User: The target is a bacterial ferrous iron transporter FeoA-like domain-containing protein: MMPLTMAKAGETVTVRKISGKDDVRQHLAELGFVVDSAVTVVSEIGGNLIVQVKDSRIALDKTMANRIMI

The starting antibody Fv, numbered sequentially along each chain, is: VH: QVQLVQSGAEVKKPGSSVKVSCKASGGKLRYHYASWVRQAPGQGLEYLGWIFVFFEDAKYNEKFKGRVTITADKSTSTAYMELSSLRSEDTAVYYCARQDISEDGLDIKLYWGQGTMVTVSS VL: DVVMTQSPLSLPVTLGQPASISCRSSQSLVNSNGNTLLYWFQQRPGQSPRRLIYKVSNRDSGVPDRFSGSGSGTDFTLKISRVEAEDVGVYYCMQMVDTISTFGQGTKLEIK

Model: Every structure and effect on binding here is a computational prediction, not a measurement.

User: Is arginine in place of heavy-chain Gly105, with serine in place of light-chain Asn33, affinity-enhancing, affinity-reducing or affinity-neutral?

Model: Affinity-reducing, by prediction, so the starting design remains the reference. There, Gly105's backbone hydrogen-bonds to target Ser43, while Asn33 rests against target Ala9 and Ser43. The variant has no reliable pose to show which change does the harm.

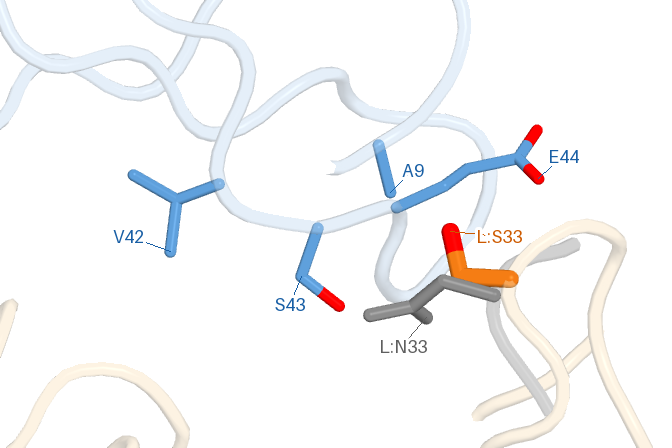
Serine in place of light-chain Asn33 (old side chain gray, new orange), with target Ala9, Ser43 and Glu44 in blue. Here and below, any dashes link polar atoms that lie close in one sampled model; a bond that most other predictions lack is treated as absent in the text.

User: With proline in place of heavy-chain Tyr33 and valine in place of heavy-chain Ile101, is binding stronger or weaker?

Model: Neither; predicted binding is about equal, and the reference stays. Proline gives up tyrosine's hydrogen bond to target Asn48 and its contact with target Ala59. The shorter valine loses target Arg57 and Ile58 but still meets Ile50 and Ala59, which may be the packing that matters.

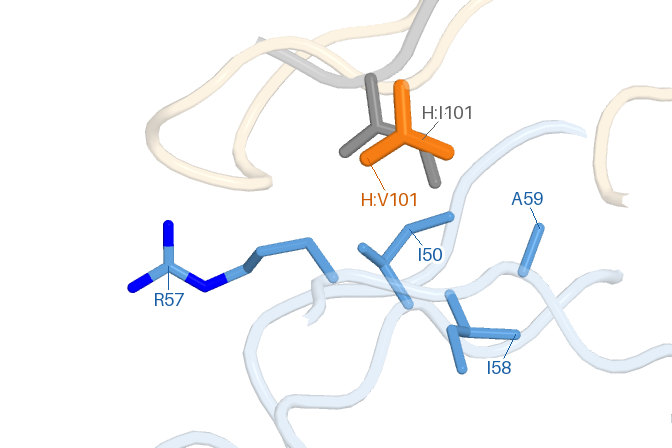
Valine in place of heavy-chain Ile101, with target Ile50, Arg57, Ile58 and Ala59.

User: How do methionine in place of heavy-chain Ile101 and serine in place of heavy-chain Asp107 affect the bound state?

Model: The modelled bound state is greatly destabilised, with no dependable pose. Asp107 only grazes target Ile45, whereas Ile101 sits against the hydrophobic patch around target Ile50. Long, flexible methionine may fit there less well than a branched side chain, though its effect isn't isolated.

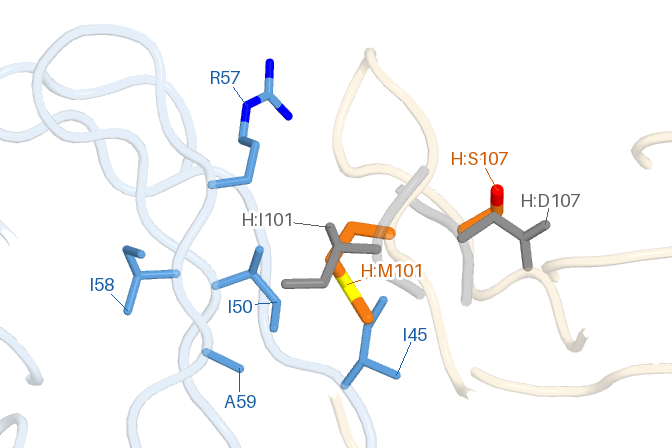
Methionine and serine in place of heavy-chain Ile101 and Asp107, with target Ile45, Ile50 and Ala59.

User: How would you categorise aspartate in place of heavy-chain Leu106 plus tyrosine in place of heavy-chain Asp107?

Model: As affinity-reducing in the prediction. Both original residues brush target Ile45, and Leu106 also skims target Val42 and Ser43. Such light contacts don't explain the loss, and the variant's placement is uncertain.

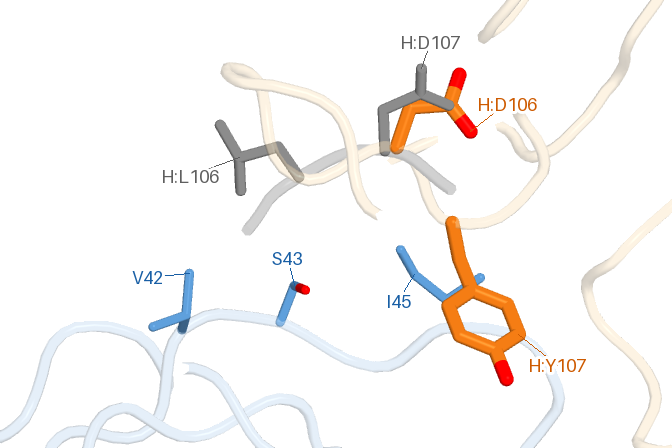
Aspartate and tyrosine in place of heavy-chain Leu106 and Asp107, overlaid on the reference pose with target Val42, Ser43 and Ile45.

User: Stronger or weaker with glutamine in place of heavy-chain Phe52 and threonine in place of heavy-chain Asp57?

Model: Stronger, as computed, and this variant becomes the reference. Phenylalanine hardly reaches target Ala59, but glutamine hydrogen-bonds to its backbone. Threonine removes a negative charge beside target Asp61, while touching target Met64 more lightly. The new bond, the relieved repulsion or both may outweigh the loss of heavy-chain Lys59's salt bridge to target Asp61.

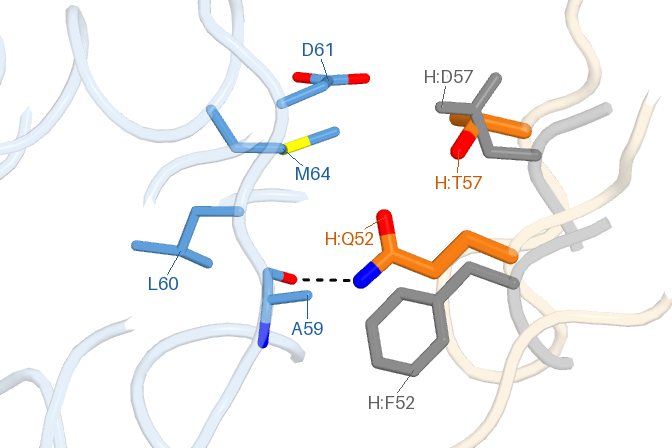
Glutamine and threonine in place of heavy-chain Phe52 and Asp57, with target Ala59, Asp61 and Met64.

User: What happens to the bound state with serine in place of heavy-chain Phe54, aspartate in place of heavy-chain Thr57 and isoleucine in place of light-chain Leu37?

Model: It is predicted to be destabilised. Phe54 lies against target His27, Glu30 and Leu31, whereas serine scarcely reaches His27. Aspartate restores the like charge near target Asp61, although heavy-chain Lys59's salt bridge returns. Isoleucine keeps leucine's contact with target Ile45, making the heavy-chain changes the likelier causes.

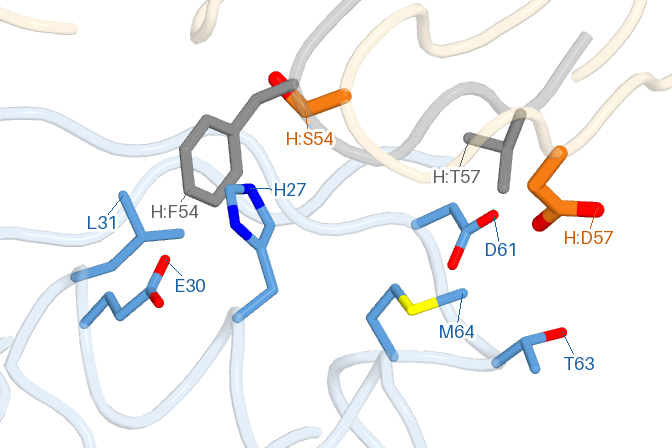
Serine and aspartate in place of heavy-chain Phe54 and Thr57, with target His27, Leu31 and Asp61.

User: Which category fits tyrosine in place of heavy-chain Trp50 with aspartate in place of heavy-chain Ile101?

Model: Strongly affinity-reducing, by prediction, and no trustworthy pose emerges. Trp50 only brushes target Asn48 in the reference. Putting a charge where Ile101 meets target Ile50 and Ala59 is plausibly costly, though either change could contribute.

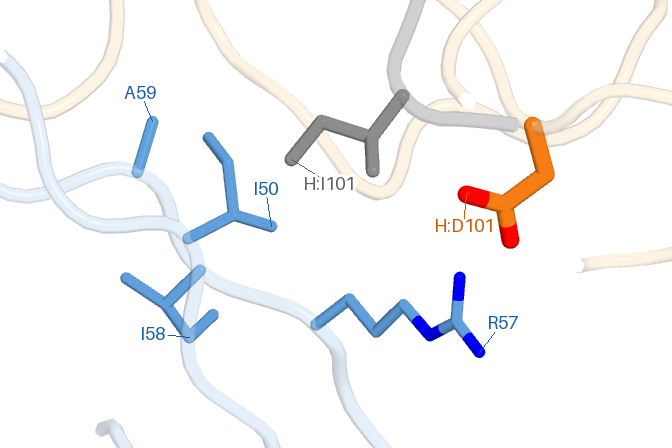
Aspartate in place of heavy-chain Ile101, with target Ile50, Arg57, Ile58 and Ala59.

User: Is binding stronger or weaker with tyrosine in place of heavy-chain Gly105 and alanine in place of heavy-chain Leu106?

Model: Weaker, in the model. Tyrosine keeps the backbone hydrogen bond to target Ser43 and adds packing against target Val42, Gln52 and Arg57; heavy-chain Tyr31 also gains target Ile58. Alanine sheds only faint contacts with target Val42 and Ser43, so the contacts don't explain the decline.

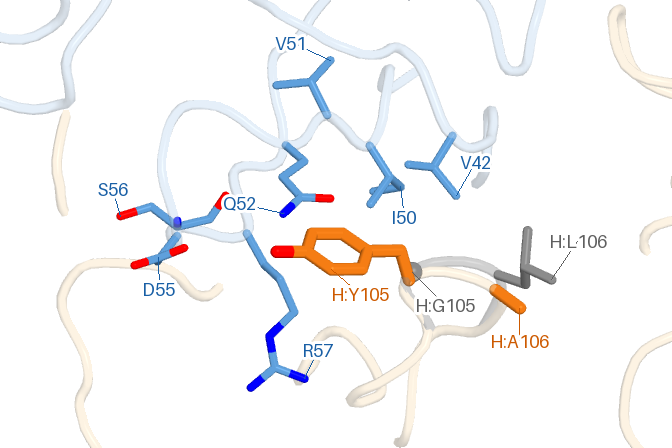
Tyrosine and alanine in place of heavy-chain Gly105 and Leu106, with target Val42, Gln52 and Arg57.

User: How does the bound state respond to proline in place of Arg30, tyrosine in place of Phe54 and isoleucine in place of Leu106, all heavy-chain?

Model: The computed bound state is destabilised. Proline removes Arg30's salt bridge to target Glu30, and tyrosine keeps target Leu31 but loses His27 and Glu30. Isoleucine, like leucine, makes little contact. A looser hold on the target helix may be responsible, despite a backbone hydrogen bond gained between heavy-chain Asp104 and target Arg57.

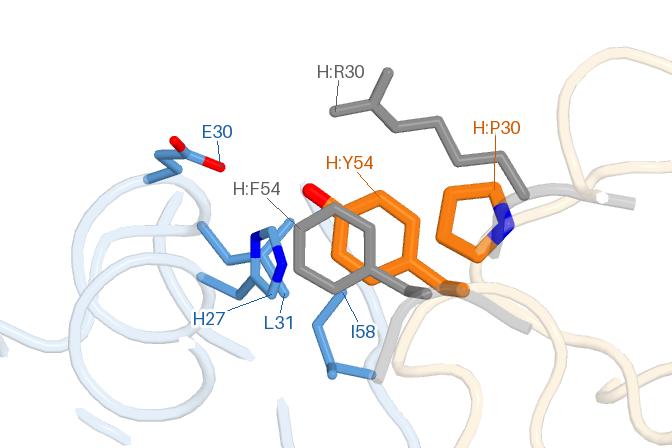
Proline and tyrosine in place of heavy-chain Arg30 and Phe54, with target His27, Glu30 and Leu31.

User: Categorise asparagine in place of heavy-chain Phe54, glycine in place of heavy-chain Asp104 and isoleucine in place of light-chain Asn33.

Model: Predicted to be sharply affinity-reducing, with the pose unresolved. Asparagine lacks the ring that covers target His27 and Leu31, and isoleucine's side chain cannot reproduce Asn33's hydrogen bond to the target Glu44 backbone. Asp104 makes little contact, but glycine might loosen its loop. Any of these could matter.

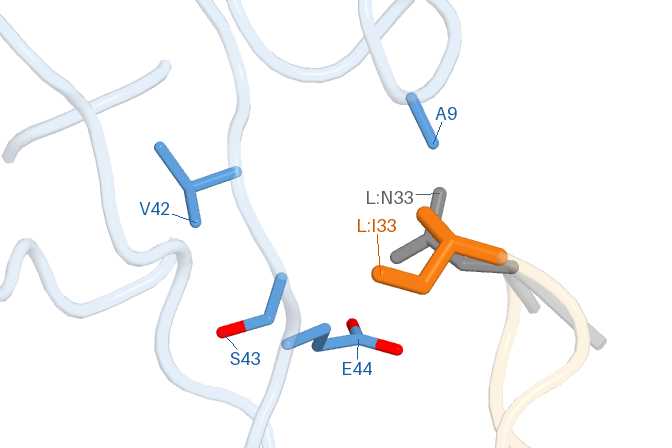
Isoleucine in place of light-chain Asn33, with target Ala9, Ser43 and Glu44.

User: Stronger or weaker with tyrosine in place of heavy-chain Gln52, aspartate in place of heavy-chain Ser102 and leucine in place of light-chain Val97?

Model: Much weaker, as modelled, and the variant cannot be placed reliably. Ser102 and Val97 only skim target Arg57 and Gly47, respectively. Gln52 hydrogen-bonds to the target Ala59 backbone, so returning a bulky ring there is one possible cause.

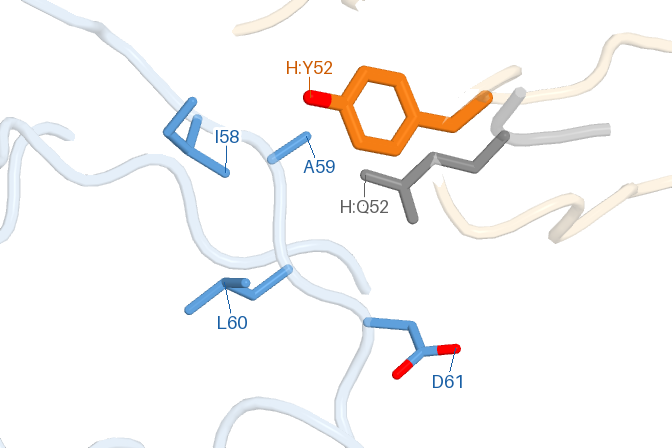
Tyrosine in place of heavy-chain Gln52, with target Ile58, Ala59 and Asp61.

User: What do tryptophan in place of heavy-chain Phe55 and alanine in place of light-chain Tyr39 do to the bound state?

Model: It is expected to be severely destabilised, with no convincing pose. Phe55 nestles among target His27, Leu28, Leu31, Leu60 and Met64, where tryptophan may be too large. Tyr39 hardly meets target Ile45, but its ring could support the antibody's own loops.

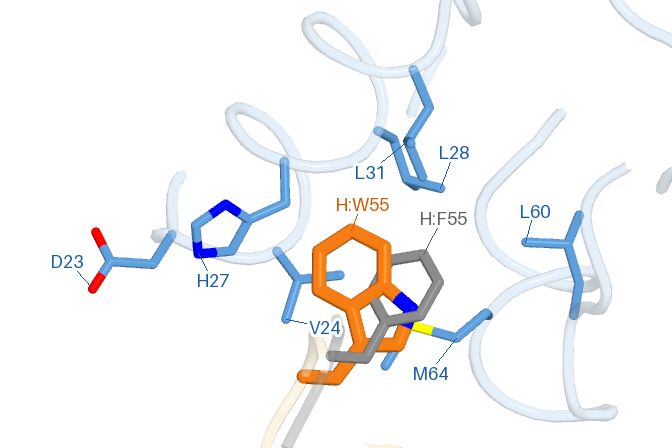
Tryptophan in place of heavy-chain Phe55, with target His27, Leu28, Leu31, Leu60 and Met64.

User: How would you categorise glycine in place of heavy-chain Tyr33, arginine in place of heavy-chain Lys59 and glycine in place of light-chain Asp98?

Model: Affinity-enhancing, by prediction, and all these changes enter the reference. Lysine only grazes target Asp61, whereas arginine hydrogen-bonds to target Asn48 and the target Gly46 backbone. Tyr33's contacts with target Asn48 and Ala59 disappear, but heavy-chain Trp50 now settles against that asparagine. Light-chain position 98 stays peripheral, while light-chain Asn33 gains a hydrogen bond to the target Val42 backbone and light-chain Ser32 loses its bond to target Glu44. The rearrangement around target Asn48 may help, but no single change can take the credit.

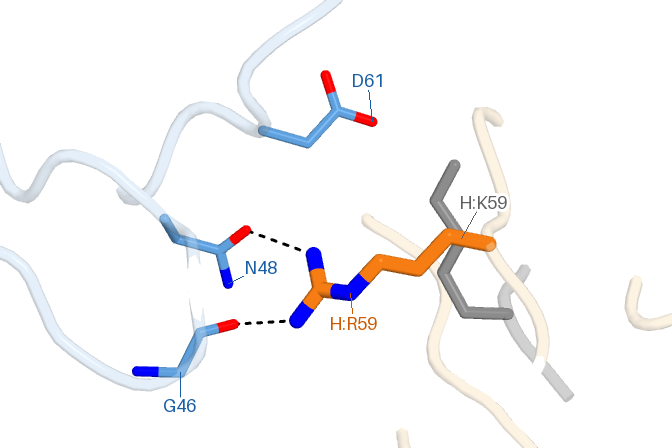
Arginine in place of heavy-chain Lys59, with target Gly46, Asn48 and Asp61.

User: Is binding stronger or weaker with methionine in place of both heavy-chain Phe55 and Leu106, plus histidine in place of light-chain Met96?

Model: Weaker, as computed. Met55 reaches target Val24 but loses target Leu31 and Leu60. Met106 gains packing against target Val42, and histidine preserves Met96's contacts with target Ile45 and Gly46. Poorer filling of phenylalanine's pocket is a reasonable, unproven explanation.

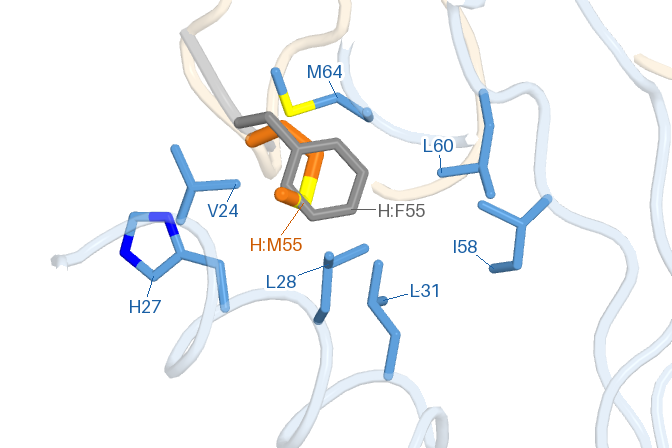
Methionine in place of heavy-chain Phe55, with target Val24, Leu28, Leu31 and Leu60.

User: How does the bound state fare with tyrosine in place of heavy-chain Asp104 and leucine in place of heavy-chain Ile108?

Model: It is greatly destabilised in the prediction. Position 104 still brushes target Arg57, and position 108 still meets target Ile45. However, target Ser43 loses its hydrogen bond with heavy-chain Gly105 and its packing with light-chain Asn33. This suggests a costly loop shift, despite contacts gained with target Val42 and Glu44.

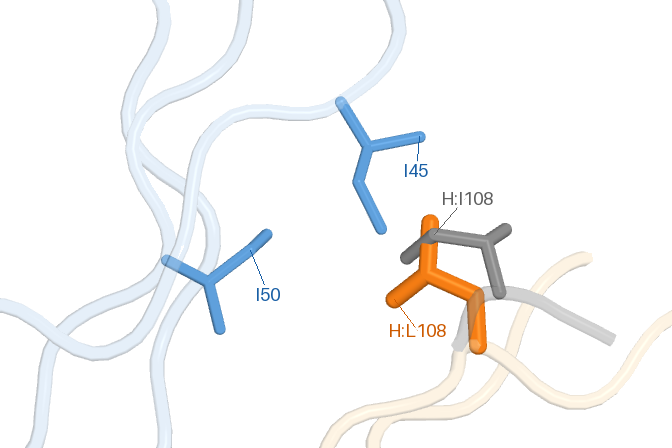
Leucine in place of heavy-chain Ile108, with target Ile45 and Ile50.

User: Which category fits glycine in place of heavy-chain Arg59 with proline in place of heavy-chain Asp107?

Model: Strongly affinity-reducing, as modelled, and the antibody sits differently. Glycine loses arginine's hydrogen bonds to target Gly46 and Asn48, while position 107 grazes target Asp55 instead of Ile45. The lost side chain, proline's constraint on the loop or both could drive the move.

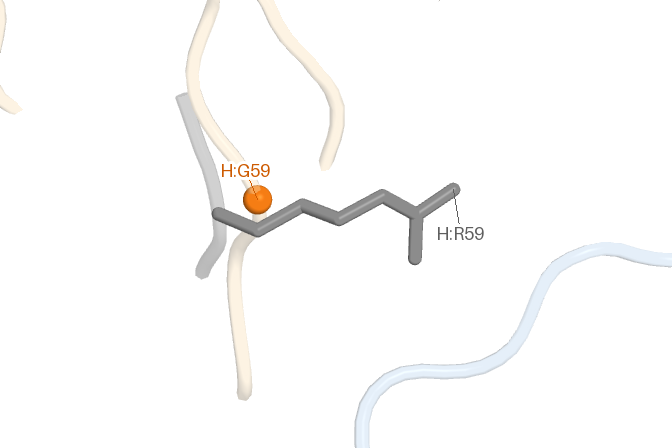
Glycine in place of heavy-chain Arg59, with the reference antibody overlaid on the new pose and no target residue near enough to draw.

User: Stronger or weaker with valine in place of heavy-chain Ala34 and glutamate in place of light-chain Thr99?

Model: Stronger, by prediction, making this the reference. Neither alanine nor valine steadily touches the target, and glutamate rests against target Gly47 as threonine does, so the effect may be indirect. Heavy-chain Trp50 gains target Gly47, heavy-chain Thr57 gains target Thr63, and heavy-chain Gln52 switches its hydrogen bond from target Ala59 to Asn48. Heavy-chain Arg59 releases target Gly46 and Asn48, so those particular bonds appear dispensable.

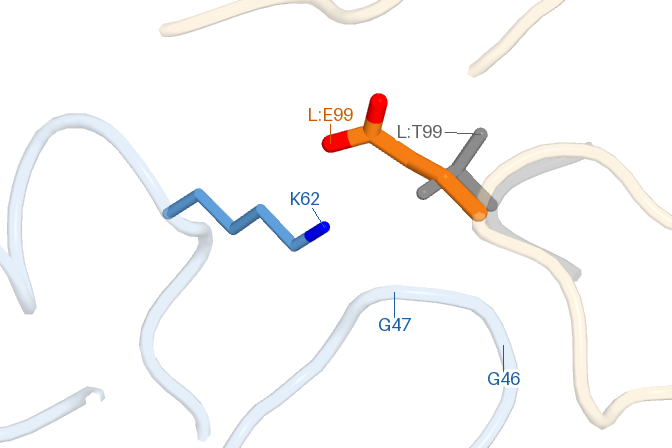
Glutamate in place of light-chain Thr99, with target Gly46, Gly47 and Lys62.

User: How would you characterise the bound state with threonine in place of heavy-chain Trp50 and serine in place of light-chain Glu99?

Model: Essentially unaltered in the model, so the reference stays. Threonine loses tryptophan's packing against target Gly47, Asn48 and Asp61, and serine only skims Gly46 and Gly47. Contacts with target Thr63 also go, as does heavy-chain Gln99's hydrogen bond to target Asn48. Possibly in compensation, heavy-chain Arg59 engages target Gly46 and Gly47, and heavy-chain Ile101 reaches target Ile58.

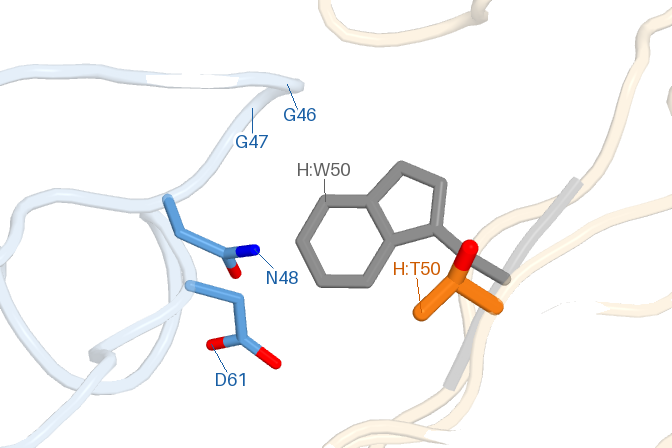
Threonine in place of heavy-chain Trp50, with target Gly47, Asn48 and Asp61.

User: Which design is best overall?

Model: The one carrying heavy-chain Gly33, Val34, Gln52, Thr57 and Arg59 with light-chain Gly98 and Glu99. Its predicted binding is far better than the starting design's, and its interface is confidently modelled.

Its sequence is: VH: QVQLVQSGAEVKKPGSSVKVSCKASGGKLRYHGVSWVRQAPGQGLEYLGWIQVFFETARYNEKFKGRVTITADKSTSTAYMELSSLRSEDTAVYYCARQDISEDGLDIKLYWGQGTMVTVSS VL: DVVMTQSPLSLPVTLGQPASISCRSSQSLVNSNGNTLLYWFQQRPGQSPRRLIYKVSNRDSGVPDRFSGSGSGTDFTLKISRVEAEDVGVYYCMQMVGEISTFGQGTKLEIK

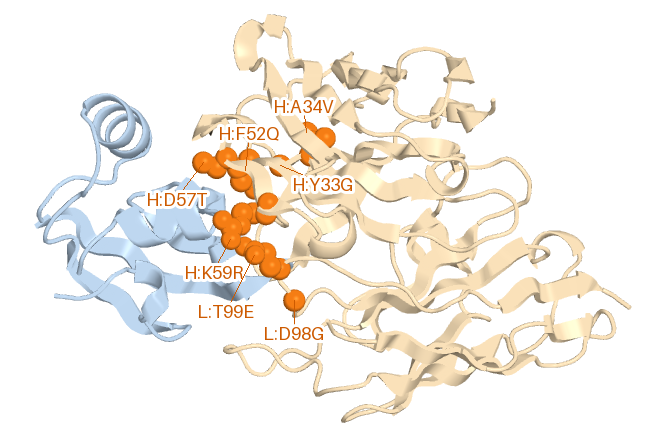
The whole final complex, with the target pale blue, the antibody pale orange and side chains that differ from the start as orange spheres.

User: What does this target want from a binder?

Model: The predictions favour hydrophobic anchors. Phenylalanines at heavy-chain 54 and 55 cover the target helix around His27 and Leu31. A branched side chain at heavy-chain 101, isoleucine or perhaps valine, meets target Ile50 and Ala59. Heavy-chain Ile108 and light-chain Leu37 and Met96 surround target Ile45.

Around these, they favour neutral hydrogen-bonding groups: heavy-chain Gln52 and Gln99 for target Asn48, heavy-chain Thr57 for target Asp61, and light-chain Asn31 and Asn33 for the target backbone at Glu44 and Val42. Heavy-chain Arg59 bonds to target Thr63, while the backbone at heavy-chain Glu103 and Gly105 holds target Arg57 and Ser43.

Because the changes come in groups, the cautions are inferences. The predictions argue against negative charge beside target Asp61, charge or a long flexible side chain at heavy-chain 101, replacing either anchoring phenylalanine, and disturbing the loop from heavy-chain 104 to 108.